The target is small ubiquitin-related modifier 1 (SUMO1): MSDQEAKPSTEDLGDKKEGEYIKLKVIGQDSSEIHFKVKMTTHLKKLKESYCQRQGVPMNSLRFLFEGQRIADNHTPKELGMEEEDVIEVYQEQTGGHSTV

The starting nanobody, numbered sequentially rather than by an antibody scheme: QLQLQESGPGLVKPSETLSLTCTVSGGSISGSTYYWGWIRQPPGKGLEWIGDIEDSELILYNPSLENRVTISVDTSKNQFSLKLSSVTAADTAVYYCARLRGRGINHFEIDVRGQGTLVTVSS

Backbone model:
Amino acid sequence: MSDQEAKPSTEDLGDKKEGEYIKLKVIGQDSSEIHFKVKMTTHLKKLKESYCQRQGVPMNSLRFLFEGQRIADNHTPKELGMEEEDVIEVYQEQTGGHSTV
Amino acid sequence: QLQLQESGPGLVKPSETLSLTCTVSGGSISGSTYYWGWIRQPPGKGLEWIGDIEDSELILYNPSLENRVTISVDTSKNQFSLKLSSVTAADTAVYYCARLRGRGINHFEIDVRGQGTLVTVSS
Repeated sequence: MSDQEAKPSTEDLGDKKEGEYIKLKVIGQDSSEIHFKVKMTTHLKKLKESYCQRQGVPMNSLRFLFEGQRIADNHTPKELGMEEEDVIEVYQEQTGGHSTV
Repeated sequence: QLQLQESGPGLVKPSETLSLTCTVSGGSISGSTYYWGWIRQPPGKGLEWIGDIEDSELILYNPSLENRVTISVDTSKNQFSLKLSSVTAADTAVYYCARLRGRGINHFEIDVRGQGTLVTVSS
């Protein structure tokens, strides 16, 4: 047993602020915004998957850009230098003339 | 089998913070591909999704509530929580915690839900 009465809280006093979240605004072609809170170390594949799932579209149908740069699945907000309130823009992948709904 | 139970005060004063905790038993919050979240039903209205968290890494909030809502998880206690600040009478509702599966825009599927707890915002 730990001698500390209040333990279960892993950083009961804020000394270890692991997993800080930032808010990212994901803006679609219809000007809709979905706001995600993600940890700085989260692979952005999770954000891309969640967005596509909620939009009802396949993962490969959209591309996600930050400051004009395509976001890869293994990128993290930390690696890309993202900050609170940063914007991710979403575009249709070019499908070469396929009609889609 | 998986069970979810809400706990927290049933009465909150306007402008204060509504705080609820969901205790999960019969399963683990961590290591799953499910969304763990909160929904509510105002009197005489349908279900409204508040927000959810996936794997303690990704949080999504209803845009109409996002400036006031915080969802967090404590994996060591197998609990997740809702805080909704600056409440008004419009926030009076039955609040449910739930394990969700989402497909499609403006769509959520409730996989498992708690029994619900009424929270009244009143002076």

All structures and outcomes here are computed predictions, and none has been confirmed by experiment.

The first step combines Y35E and G104E. The binder's Tyr35 hydrogen-bonds to target Gln53, while its Gly104 only grazes Gln53 and Arg54. Judged against the starting design, our first baseline, the predicted hold is looser. Both glutamates merely brush the target. Losing the tyrosine's bond may be the cost, though the two effects cannot be separated.

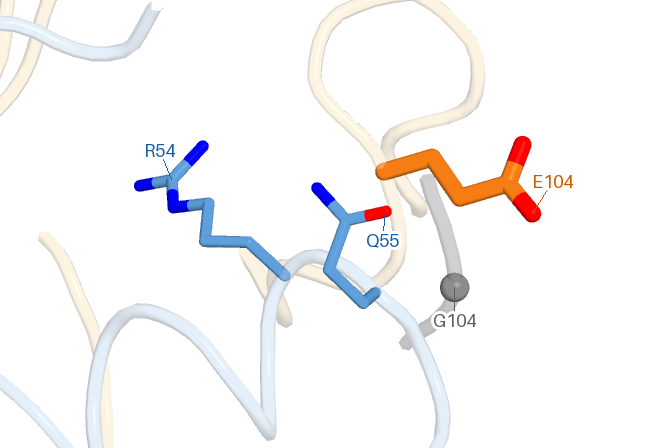
G104E near target Arg54 and Gln55, with the old binder overlaid on the new pose (old residue gray, new orange, target blue). These views use one predicted model apiece and draw its polar contacts as dashes; the text counts only contacts that most of the models share.

Next come D52Y and I59Q, in CDR2. Binder Asp52 forms a salt bridge with target Arg54; Ile59 rests on target Tyr21 and pairs backbones with Lys37. The variant shows far poorer predicted binding. It cannot be placed reliably, so blaming the lost charge or the lost hydrophobic contact is conjecture.

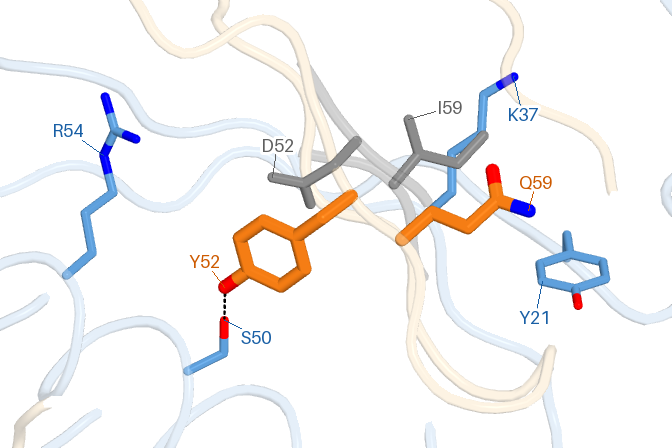
D52Y and I59Q with target Tyr21, Lys37, Ser50 and Arg54.

S56G and G102W alter binder Ser56, which makes backbone hydrogen bonds to target Tyr21 and Lys39, and Gly102, which skims target Gln53. The pair is likely an improvement and becomes the baseline. Gly56 keeps those bonds, Trp102 lies against target Arg54, and binder Glu54 settles on target Lys46. The indole plausibly adds buried surface, but neither replacement is tested alone.

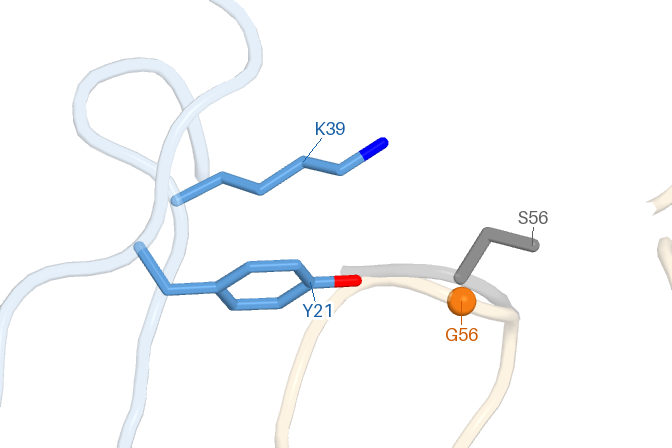
S56G beside target Tyr21 and Lys39.

Y61W enlarges a binder tyrosine that leans on target Lys37. Against the baseline, the modelled hold is much looser. The tryptophan spreads over target Lys23, His35, Phe36 and Lys37, but binder Glu57 loses its backbone pairing with target Lys39, and binder Glu54 and Glu66 lose packing. The larger ring seems to gain contacts at its neighbours' expense.

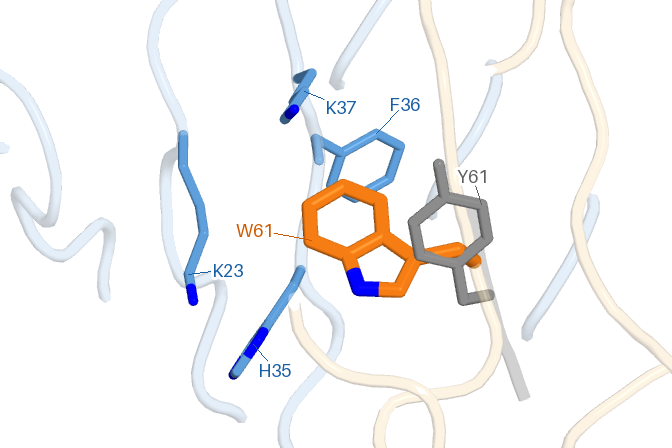
Y61W with target Lys23, His35, Phe36 and Lys37.

G56A and Y61R change that same tyrosine and the glycine whose backbone bonds to target Tyr21 and Lys39. Predicted binding is essentially unchanged, so the baseline stays. Ala56 preserves the bonds, and Arg61 still lies along target Lys37, where its long aliphatic stem perhaps offsets the closeness of like charges.

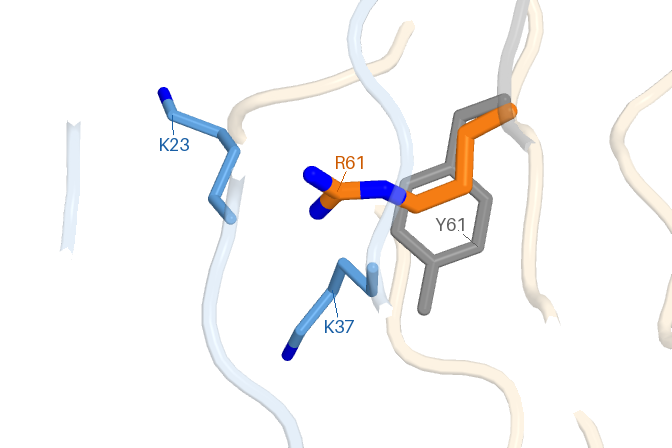
Y61R near target Lys23 and Lys37.

The next step pairs I59L with L60F. Binder Ile59 now touches target Tyr21 and Lys37, and Leu60 sits against target Ile34, Phe36 and Arg54. This is likely a large setback. Leu59 leaves Tyr21, Phe60 additionally reaches target Ser50, and binder Glu57 again loses its backbone pairing. Either altered branching or extra bulk could be unseating the strand.

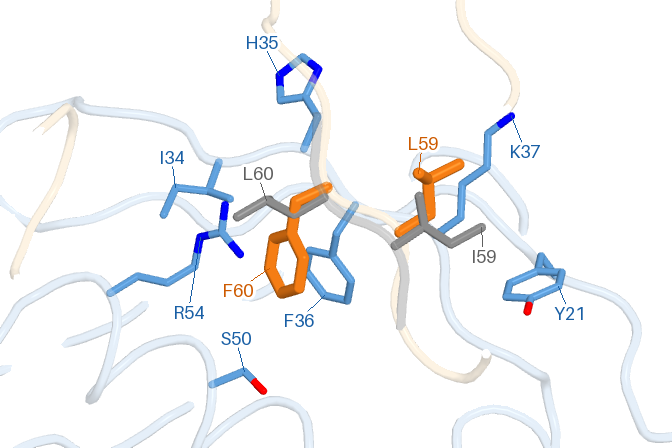
I59L and L60F with target Tyr21, Ile34, Phe36, Lys37 and Arg54.

L60V shortens that leucine, while I105R replaces a CDR3 isoleucine that contacts target Gln55 and pairs backbones with Arg54. The predicted hold is firmer than the baseline's, and both replacements are carried forward. Val60 keeps the leucine's partners; Arg105 retains the backbone bond, salt-bridges to target Asp30 and hydrogen-bonds to Gln55. The gain could come from these polar contacts or from valine's preference for strands.

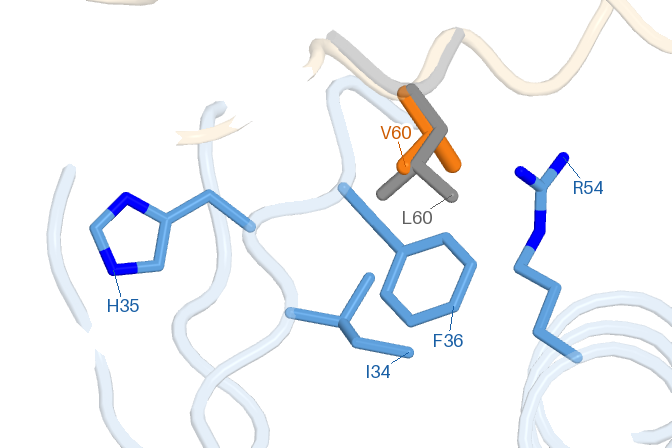
L60V against target Ile34, His35, Phe36 and Arg54.

L58E replaces a binder leucine nestled among target Phe36, Val38, Lys46 and Leu47. The variant shows much poorer computed binding. Glu58 finds no stable contact and the pose shifts, presumably because this largely hydrophobic pocket cannot compensate a carboxylate for losing its water.

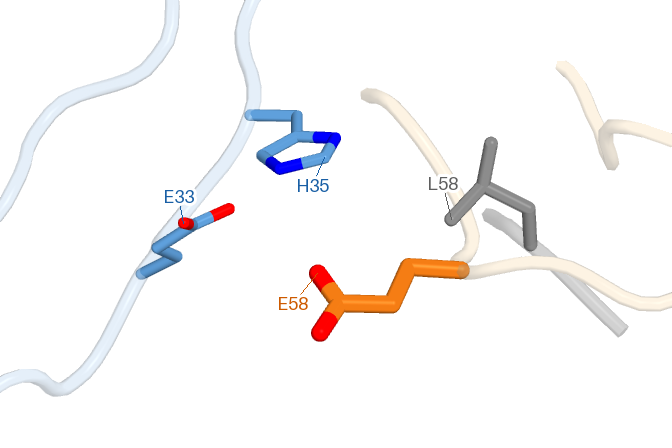
L58E with target Glu33 and His35, the old binder overlaid on the new pose.

G56D puts an acid where the binder's glycine currently offers just a backbone bond to target Tyr21. It is likely an improvement and joins the baseline. Asp56 makes backbone bonds to target Tyr21 and Lys39, another hydrogen bond to Tyr21 and a salt bridge to Lys39. Binder Glu54 and Glu57 also form salt bridges with target Lys46. Negative charge appears to suit this lysine-bearing rim.

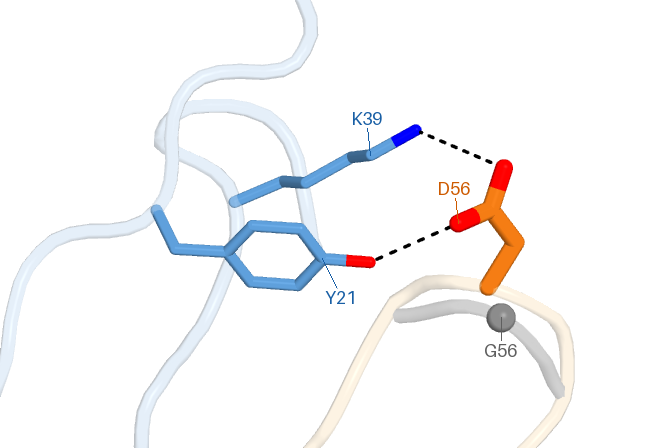
G56D beside target Tyr21 and Lys39.

E54D shortens the binder glutamate paired with target Lys46, and V60D replaces the valine on target Ile34, Phe36 and Arg54. Relative to the baseline, the expected hold is far looser. No trustworthy pose emerges. I suspect the charge placed against hydrophobic residues, although the shorter reach at 54 may contribute.

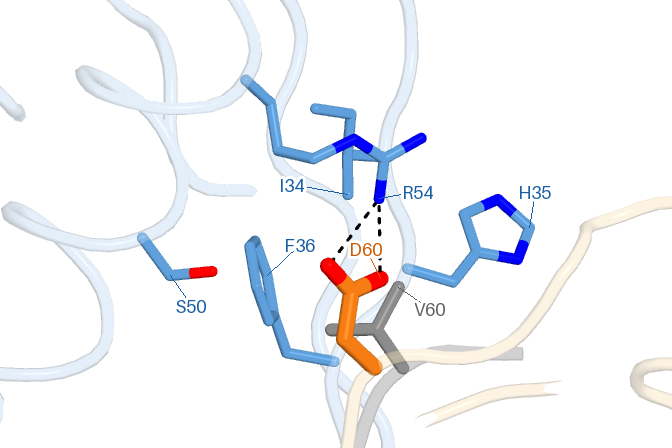
V60D with target Ile34, His35, Phe36, Ser50 and Arg54.

R105M exchanges the binder arginine that engages target Asp30, Arg54 and Gln55. Modelled binding is about the same, and the baseline keeps arginine. Met105 retains only the backbone bond to Arg54, and binder Asn106 adds another. Either the salt bridge is worth little or the new bond makes up for it.

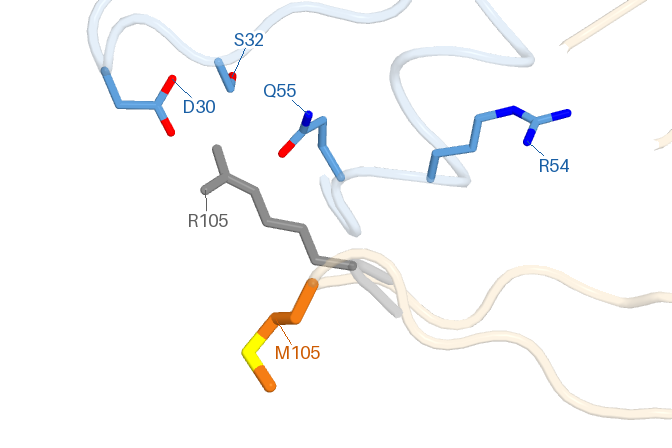
R105M near target Asp30, Ser32, Arg54 and Gln55.

D56G and I59V trim binder Asp56, bonded to target Tyr21 and Lys39, and Ile59, which meets target Tyr21 and Lys37. Together they are likely a major setback. Gly56 keeps only a backbone bond to Tyr21, and binder Glu57 loses its salt bridge to target Lys46. Undoing the earlier gain probably explains part of the drop; Val59 keeps the isoleucine's contacts, so they do not explain any further cost.

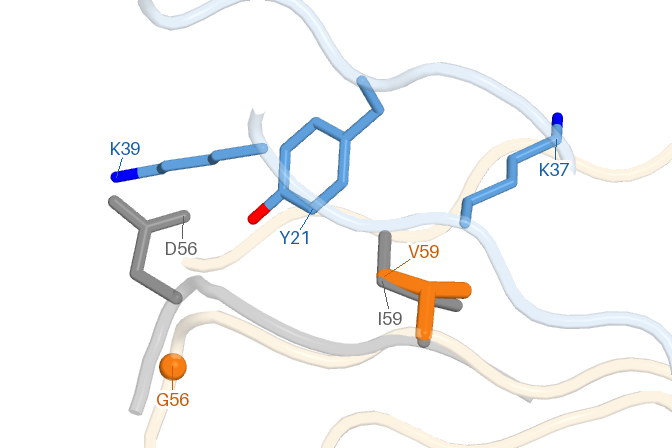
D56G and I59V with target Tyr21, Lys37 and Lys39.

R105L revisits the arginine reaching target Asp30, Arg54 and Gln55. The predicted hold is neither firmer nor looser, and the baseline stands. As with methionine, the side-chain bonds vanish while binder residues 105 and 106 pair with the backbone of target Arg54, suggesting that the main chain matters most here.

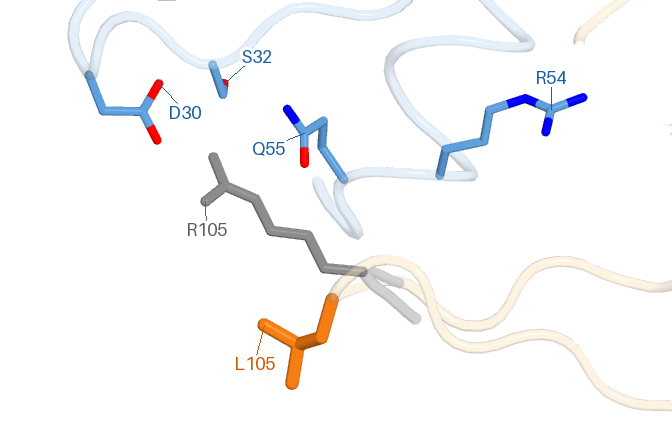
R105L near target Asp30, Ser32, Arg54 and Gln55.

D56L and R103L replace the aspartate at target Tyr21 and Lys39 and a binder arginine that only brushes target Gln53 and Gly56. The variant shows poorer predicted binding. Leu56 keeps just a backbone bond to Tyr21, Leu103 has no lasting contact, and binder Tyr35 and Glu57 lose hydrogen bonds. The missing acid is a plausible cause, though not isolated.

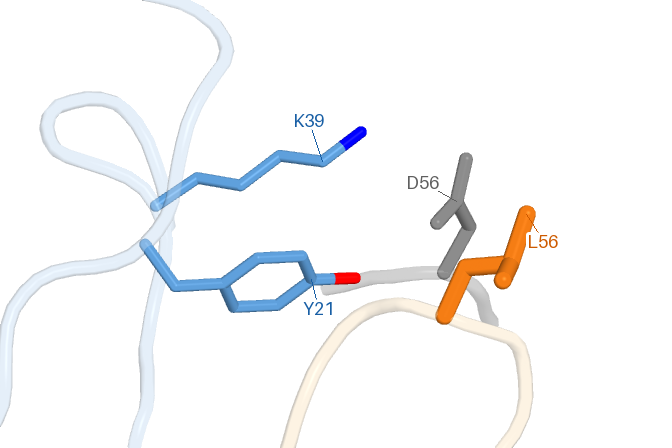
D56L beside target Tyr21 and Lys39.

D56G now comes with V60T, changing the same aspartate and the valine on target Ile34, Phe36 and Arg54. This is likely a severe setback. Gly56 hardly reaches target Tyr21, and Thr60 hydrogen-bonds to Arg54 but gives up Ile34. Threonine has nearly valine's shape, so any cost beyond losing Asp56 may reflect a hydroxyl on a nonpolar patch.

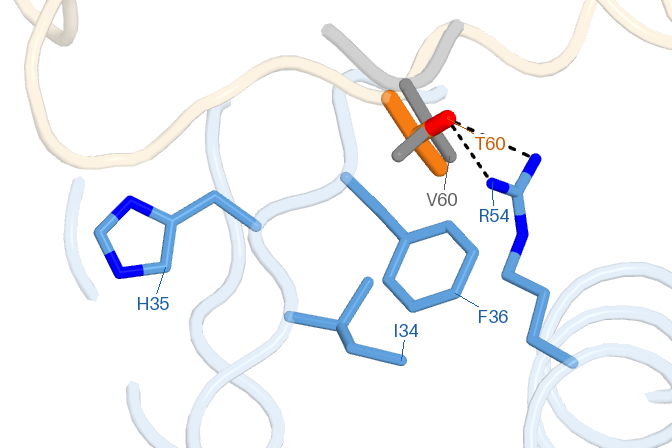
V60T against target Ile34, His35, Phe36 and Arg54.

Combining D56G with R105L changes the binder residues salt-bridged to target Lys39 and Asp30, respectively. Compared with the baseline, the computed hold is looser. Both bridges go, as do those from binder Glu54 and Glu57 to target Lys46, while Leu105 pairs backbones with target Arg54 and Gln55. Since R105L alone is neutral, D56G probably carries the loss.

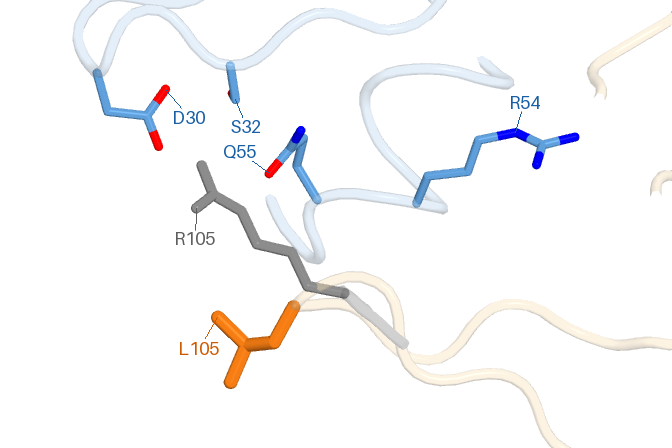
R105L with target Asp30, Ser32, Arg54 and Gln55.

I59M alone replaces the isoleucine that rests on target Tyr21 and pairs backbones with Lys37. Predicted binding is far poorer. Met59 keeps the pairing but lies on Lys37 instead of Tyr21, and binder Asp56 loses a hydrogen bond to that tyrosine. Hydrophobicity seems insufficient without isoleucine's particular shape.

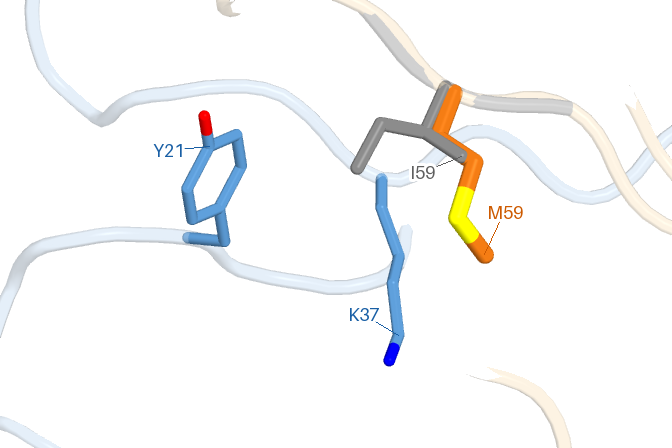
I59M with target Tyr21 and Lys37.

Y35S shrinks the CDR1 tyrosine that covers target Ser50 and Gln53 and hydrogen-bonds to the latter. It is likely a setback. Ser35 only grazes target Arg54, and binder Glu54 loses its contacts with target Lys46. Like glutamate earlier, serine apparently cannot stand in for the ring against the target's helix.

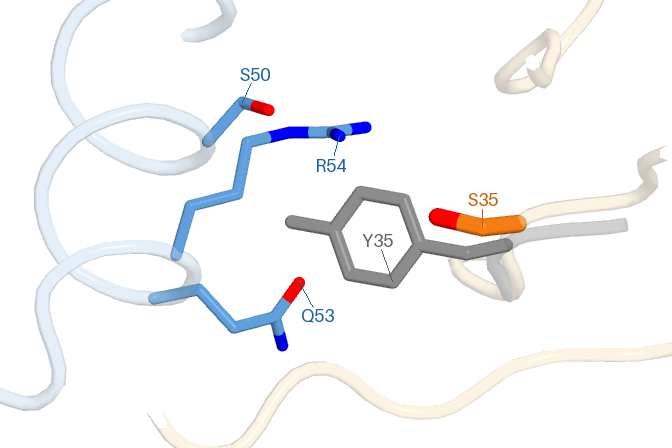
Y35S near target Ser50, Gln53 and Arg54.

The best design carries S56D, L60V, G102W and I105R, and is predicted to bind far better than the start, with a confidently modelled interface: QLQLQESGPGLVKPSETLSLTCTVSGGSISGSTYYWGWIRQPPGKGLEWIGDIEDDELIVYNPSLENRVTISVDTSKNQFSLKLSSVTAADTAVYYCARLRWRGRNHFEIDVRGQGTLVTVSS

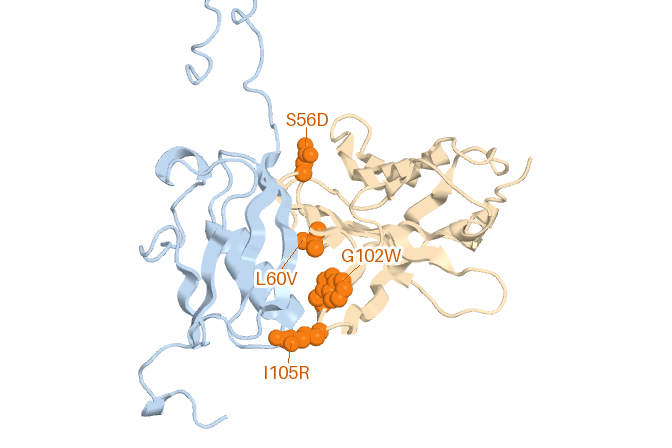
The final complex, target pale blue and binder pale orange, with side chains that differ from the start as orange spheres.

The predictions favor a binder whose CDR2 runs along the target's strand, with residues 57 and 59 pairing backbones with target Lys39 and Lys37. The core is hydrophobic and closely fitted: Leu58 in the pocket formed by target Phe36, Val38 and Leu47, Ile59 on target Tyr21, and a compact aliphatic residue such as Val60 on target Ile34 and Phe36. Around it, they favor binder acids facing the target's basic residues: Asp52 at Arg54, Asp56 at Lys39, and Glu54, Asp55 and Glu57 at Lys46. Binder Tyr35 and Trp102 lay aromatic rings against the target's helix, while position 105 bonds through its backbone and accepts arginine, methionine or leucine. The things to avoid are charge at 58, tryptophan at 61, and giving up Tyr35, Asp56 or Ile59. Polar or bulky residues at 60 also look unfavorable, though that evidence comes only from paired replacements.